# Mutational analysis of a minibinder against a bacterial HNH endonuclease

The target was a bacterial HNH endonuclease, possibly a single domain of it.

Target sequence: MSNSWNIPLWLELEVRQRDKRCVYCGIEFTSSRISKKTAPSWEHIINDAKIITRENIALCCCSCNASKGQKELSVWLESKYCQEKNINKDTVSLIIKQALENK

Starting minibinder: GEVIMKKFNIEDADNIVSALFYNPETKILKVSVYERDGGPDLVSLQVKSPKAKEIKEEIVKKYGLKIDEKGYAAISPEDIDDIIKDVLELVQ

All structures and outcomes here came from computation, and no affinity was measured.

## 1. A19L/D37P/K70Q

In the starting binder, Ala19 rested on target Leu9, Asp37 hydrogen-bonded to target Ser32, and Lys70 lay against target Trp10, near the like-charged Arg54. The mutant was computed to be unfavorable, and the starting design remained the incumbent. No reliable complex was predicted, so the cause could not be traced to particular contacts.

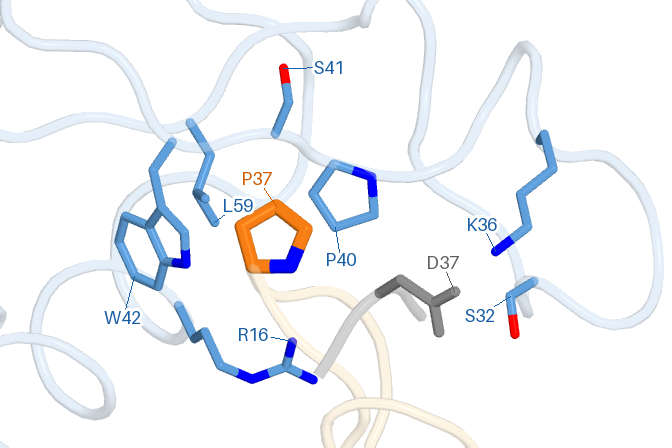
D37P overlaid on the incumbent's pose near target Arg16, Ser32 and Pro40, with the old side chain gray, the new one orange and target residues blue. Throughout, dashed lines are the polar contacts of just the one model drawn; the description keeps to bonds found in a majority of the models.

## 2. S32L/Y34F

On the binder's third strand, Ser32 grazed target Leu13, while Tyr34 lay against target Glu12, Leu13 and Arg16 and hydrogen-bonded to the glutamate. The pair was computed to be favorable and became the incumbent. Leu32 packed against target Gln17, and Phe34 covered target Leu13, Arg16 and Gln17. Binder Val17 reached target Glu12 and binder Asp41 paired with target Lys20, although contacts with target Leu9 and Ser32 were lost. A more nonpolar strand probably fitted the target helix better, but neither mutation was tested alone.

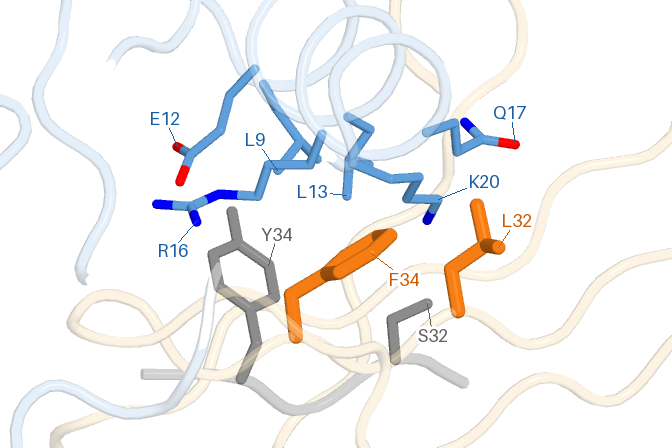
S32L and Y34F with target Glu12, Leu13, Arg16 and Gln17.

## 3. E11D/K30E/F34Y

Binder Glu11, in a loop, formed a salt bridge with target Arg33. On the third strand, Lys30 hydrogen-bonded to target Gln17, and Phe34 covered target Leu13, Arg16 and Gln17. This mutant was computed to be strongly unfavorable and was discarded. Asp11 had no stable partner, Glu30 scarcely reached target Gln17, and Tyr34 again bonded to target Glu12. Binder Leu32 also left target Gln17, suggesting that the strand's hold on that part of the helix had loosened.

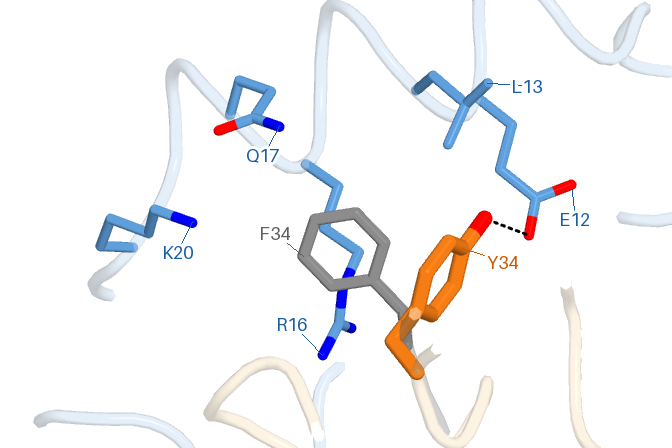
F34Y beside target Glu12, Leu13, Arg16 and Gln17.

## 4. F34Y/P40L

Binder Phe34 sat on target Leu13, Arg16 and Gln17, and binder Pro40, in the following loop, touched target Thr30. The combination was computed to be roughly neutral, leaving the incumbent in place. This time Tyr34 kept the phenylalanine's packing and hydrogen-bonded to target Lys20, while Leu40 only brushed target Phe29 and Ser31. Tyrosine thus appeared tolerable when the ring stayed against target Gln17.

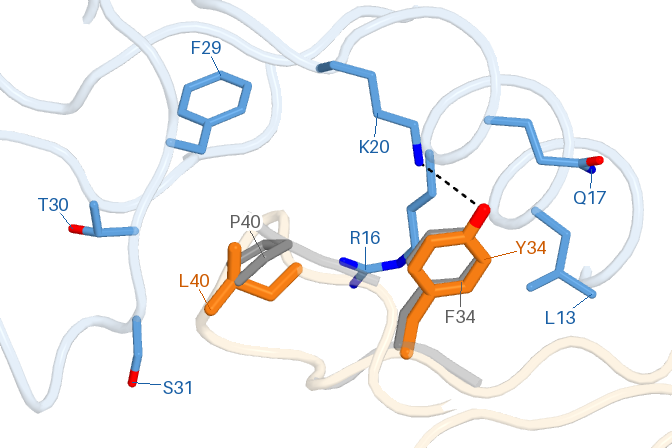
F34Y and P40L with target Leu13, Gln17, Lys20 and Thr30.

## 5. P40V/D41E

Binder Pro40 contacted target Thr30, and its neighbor Asp41 formed a salt bridge with target Lys20. Their replacement was computed to be favorable, and both mutations were carried forward. Val40 packed against target Thr30 and Ser31, Glu41 preserved the salt bridge, and binder Val17 gained contact with target Leu13. The compact, branched valine may have fitted the target loop more closely, or the longer acid may have reached the lysine more easily.

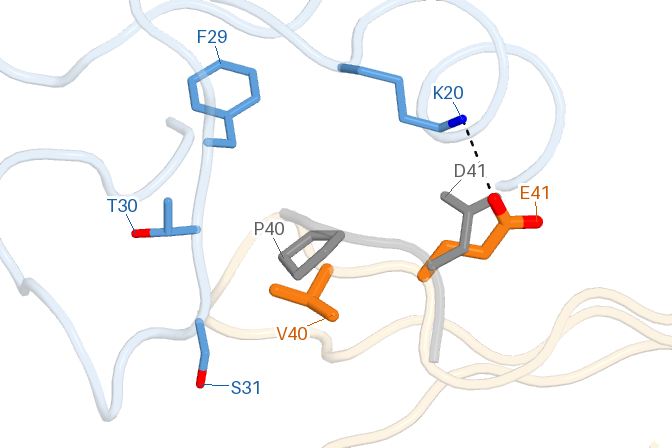
P40V and D41E near target Lys20, Phe29, Thr30 and Ser31.

## 6. E11D/V17L

Binder Glu11 paired with target Arg33, and Val17, on the binder's second strand, touched target Glu12, Leu13 and Arg16. The mutant was computed to be unfavorable and was not retained. As in mutant 3, Asp11 lost the salt bridge, plausibly because it was too short. Leu17 exchanged target Arg16 for Leu9, and hydrogen bonds to target Trp10, Arg16 and Thr30 disappeared elsewhere, so the larger side chain may also have displaced the binder.

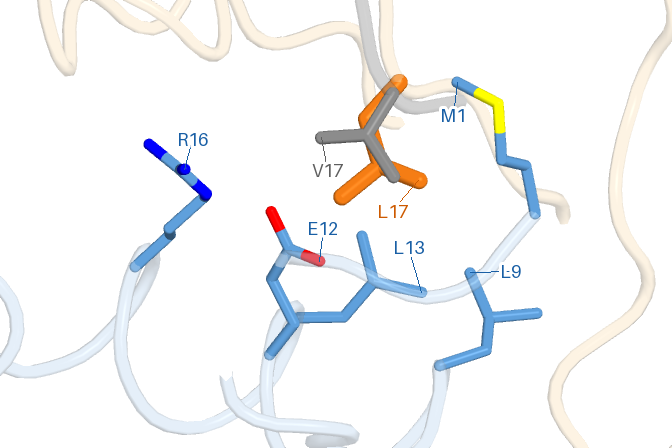
V17L among target Leu9, Glu12, Leu13 and Arg16.

## 7. E35Y/E69F

Binder Glu35 hydrogen-bonded to target Ser31 and, through its backbone, to target Arg16. Binder Glu69 lay against target Trp10 and hydrogen-bonded to it. The aromatic substitutions were computed to be markedly unfavorable, and the incumbent stood. Tyr35 merely grazed target Arg16, while Phe69 kept the packing without the hydrogen bond. Contacts with target Thr30 and Arg33 were also lost. The rings probably could not replace the acids' polar interactions, though their separate effects were unresolved.

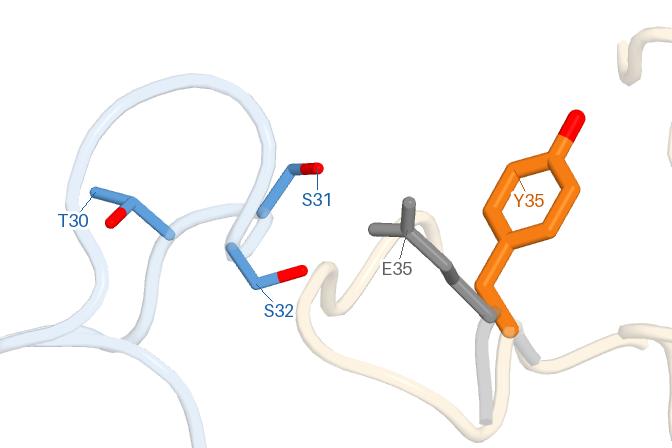
E35Y next to target Thr30, Ser31 and Ser32.

## 8. D12E/A13V/E35D

Binder loop residues Asp12 and Ala13 had no persistent target contact, whereas binder Glu35 engaged target Arg16 and Ser31. Computed to be favorable, this mutant became the incumbent. Binder Glu12 packed against target Arg33 and took over the salt bridge from binder Glu11. Asp35 hydrogen-bonded to both the side chain and backbone of target Ser32, which Val13 touched lightly. Binder Arg36 also regained a salt bridge with target Glu12. Acid lengths better matched to the target loop may explain the gain, but no mutation was isolated.

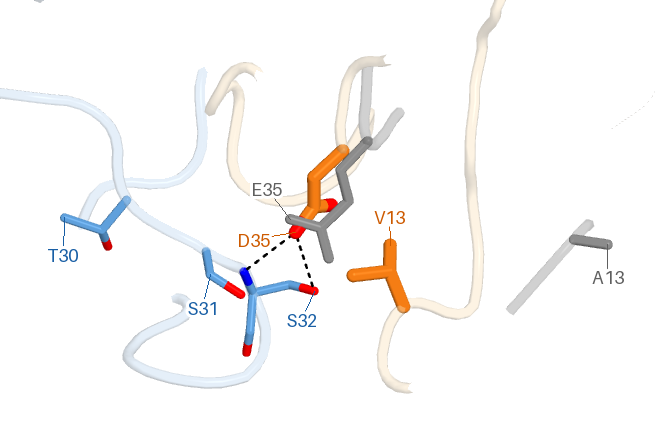
E35D and A13V with target Thr30, Ser31 and Ser32.

## 9. K30P/L32P

Binder Lys30 and Leu32 both met target Gln17, by a hydrogen bond and by packing, respectively. The double mutation was computed to be strongly unfavorable and was rejected. The mutant could not be placed on the target with confidence. Proline lacks an amide hydrogen and restricts the backbone, so two of them probably distorted the third strand.

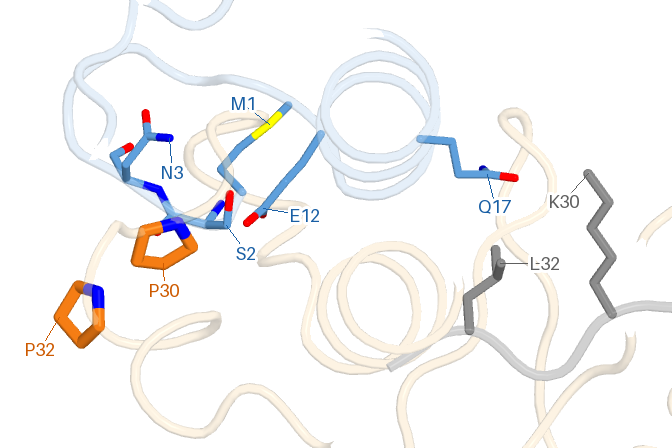
K30P and L32P overlaid on the incumbent's pose, with target Asn3, Glu12 and Gln17.

## 10. V17K/V40Y

Binder Val17 rested on target Glu12 and Leu13, and binder Val40 on target Thr30 and Ser31. Replacing both was computed to be highly unfavorable, so the valines stayed. No dependable binding arrangement emerged. A charge beside target Leu13 or a bulky ring against the target loop could have been responsible.

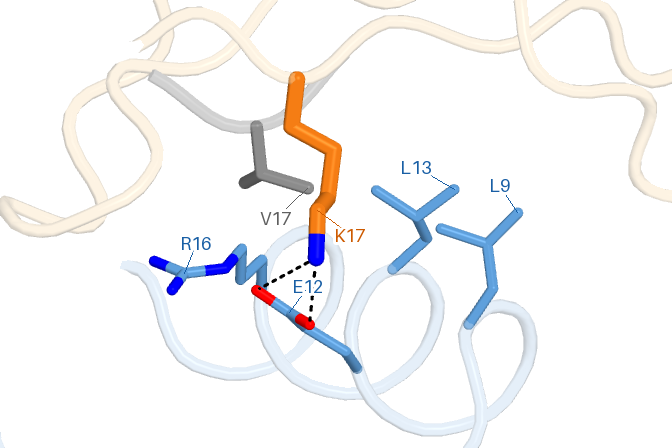
V17K near target Leu9, Glu12, Leu13 and Arg16.

## 11. E12D/V40Q

Binder Glu12 formed a salt bridge with target Arg33, and binder Val40 lay against target Thr30 and Ser31. The mutant was computed to be about equivalent to the incumbent, which was kept. Asp12 made no lasting contact, and Gln40 hydrogen-bonded to the backbone of target Phe29. That bond may have offered some compensation, but hydrogen bonds to target Thr30 and Ser32 also vanished, and the contacts did not fully explain the tie.

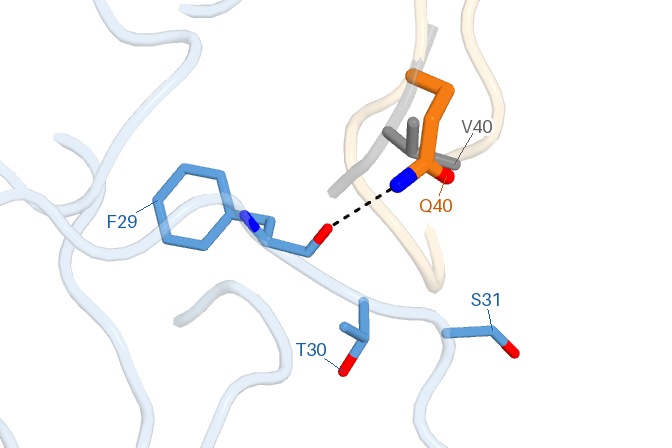
V40Q beside target Phe29, Thr30 and Ser31.

## 12. F34Y/R36E

Binder Phe34 covered target Leu13, Arg16 and Gln17, while binder Arg36 paired with target Glu12 and lay against target Arg16 despite their shared charge. The mutations were computed to be strongly unfavorable and were dropped. Glu36 bonded to target Arg16 through its backbone but placed a negative charge near target Glu12. Tyr34 lost target Gln17, and binder Asp35 lost its hydrogen bonds to target Ser32. Because F34Y had been tolerated in mutant 4, the charge reversal seemed the likelier cause.

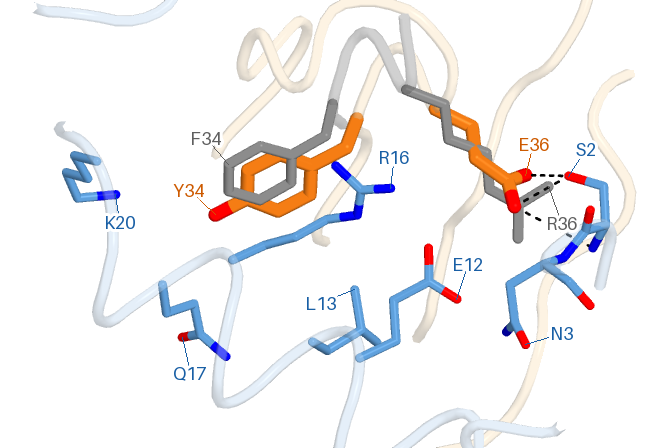
F34Y and R36E with target Glu12, Leu13, Arg16 and Gln17.

## 13. E12Q/D68Y

Binder Glu12 paired with target Arg33. Asp68, in another binder loop, packed against target Trp10 and hydrogen-bonded to its backbone. The mutant was computed to be unfavorable, and the incumbent was unchanged. Gln12 hardly contacted the arginine, Tyr68 lay on target Leu9 instead of Trp10, and binder Tyr72 lost a hydrogen bond to target Gln17. Since mutant 11 had tolerated losing the same salt bridge, position 68 may have mattered more.

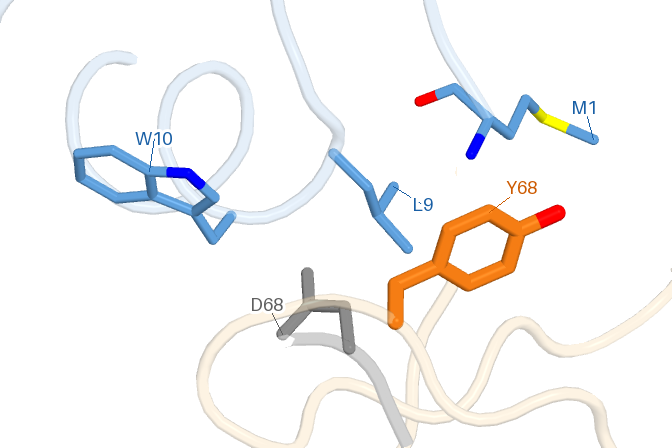
D68Y next to target Leu9 and Trp10.

## 14. D37A/D68L

Binder Asp37 skimmed target Ser32, Ala39 and Pro40, while binder Asp68 held the backbone of target Trp10. This pair was computed to be markedly unfavorable and was set aside. Ala37 kept the same faint contacts, Leu68 moved to target Leu9, and binder Asp35 lost its hydrogen bonds to target Ser32. A leucine side chain cannot accept a hydrogen bond, so a lost anchor at target Trp10 was a plausible cause, although D37A may have contributed.

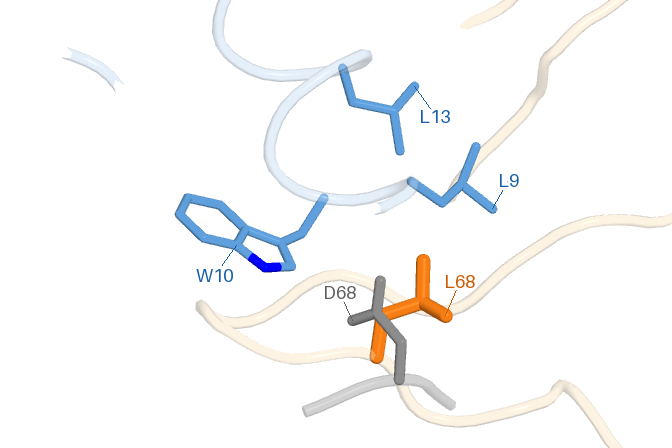
D68L with target Leu9, Trp10 and Leu13.

## 15. E12Y/F34W/R36H

Binder Glu12 and Arg36 formed salt bridges with target Arg33 and Glu12, respectively, and binder Phe34 sat on target Leu13, Arg16 and Gln17. The triple mutant was computed to be highly unfavorable and was not adopted. Tyr12 found no stable partner, Trp34 traded target Gln17 for Lys20, and His36 touched target Ser2 and made a backbone hydrogen bond to target Arg16. New bonds formed elsewhere to target Ser32 and Arg33, but apparently could not offset the lost salt bridges and altered ring packing.

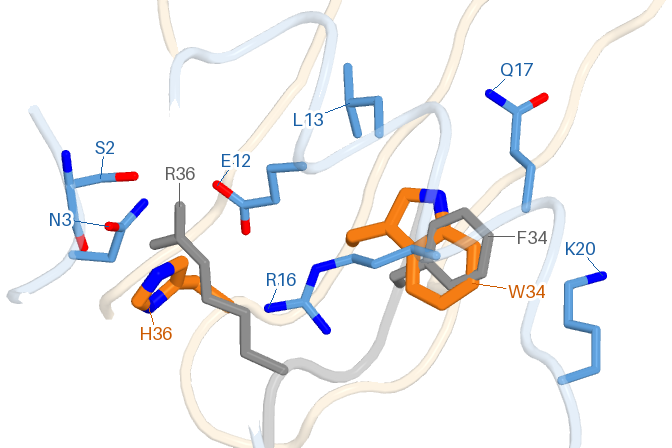
F34W and R36H among target Ser2, Glu12, Leu13, Arg16 and Lys20.

## 16. D68W/K70V

Binder Asp68 and Lys70 both lay against target Trp10, with the aspartate bonded to its backbone and the lysine near target Arg54. The mutant was computed to be strongly unfavorable, and the incumbent was retained. No trustworthy complex was obtained. Disrupting the contacts around the tryptophan probably outweighed any relief of repulsion from target Arg54.

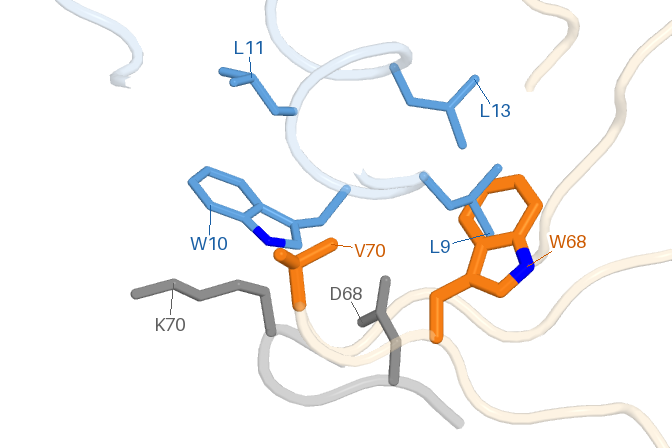
D68W and K70V overlaid on the incumbent's pose near target Leu9, Trp10 and Leu13.

## Final design and the target's preferences

Mutant 8 was the best design overall and was computed to be far more favorable than the start, with a confidently predicted interface. It carried D12E/A13V/S32L/Y34F/E35D/P40V/D41E.

Final sequence: GEVIMKKFNIEEVDNIVSALFYNPETKILKVLVFDRDGGVELVSLQVKSPKAKEIKEEIVKKYGLKIDEKGYAAISPEDIDDIIKDVLELVQ

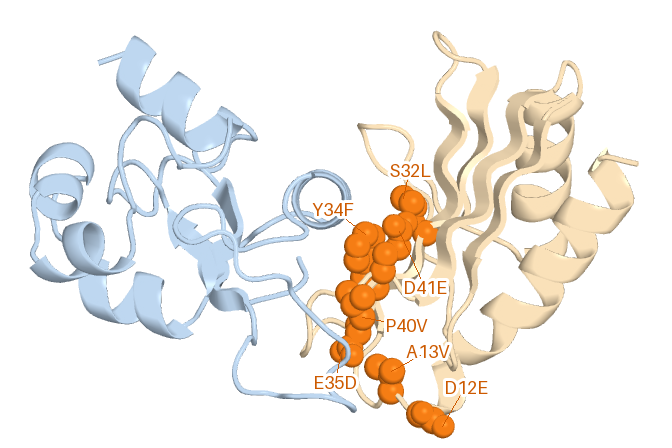
The final complex, with the target pale blue, the binder pale orange and side chains that differ from the start as orange spheres.

Against the target helix bearing Leu13, Arg16 and Gln17, the predictions favored moderately sized nonpolar side chains: binder Val17, Leu32 and Phe34, flanked by Lys30 and Tyr72 as hydrogen-bond partners for target Gln17. At target Trp10, they favored a small acid at binder position 68 that could bond to the backbone, with binder Glu69, Lys70 and Tyr72 packed around the tryptophan.

Along the target loop from Thr30 to Arg33, the preferred binder combination was a compact Val40, a short Asp35 and a longer Glu12 reaching the arginine, although E12D/V40Q was tolerated. Binder Arg36 and Glu41 complemented the charges of target Glu12 and Lys20.

The predictions disfavored binders with prolines in the third strand, hydrophobic or aromatic replacements for Asp68, larger residues at position 17, aromatic residues at positions 35 and 69, or loss of the arginine at position 36. Every mutant combined several mutations, so these preferences at individual positions remained inferences.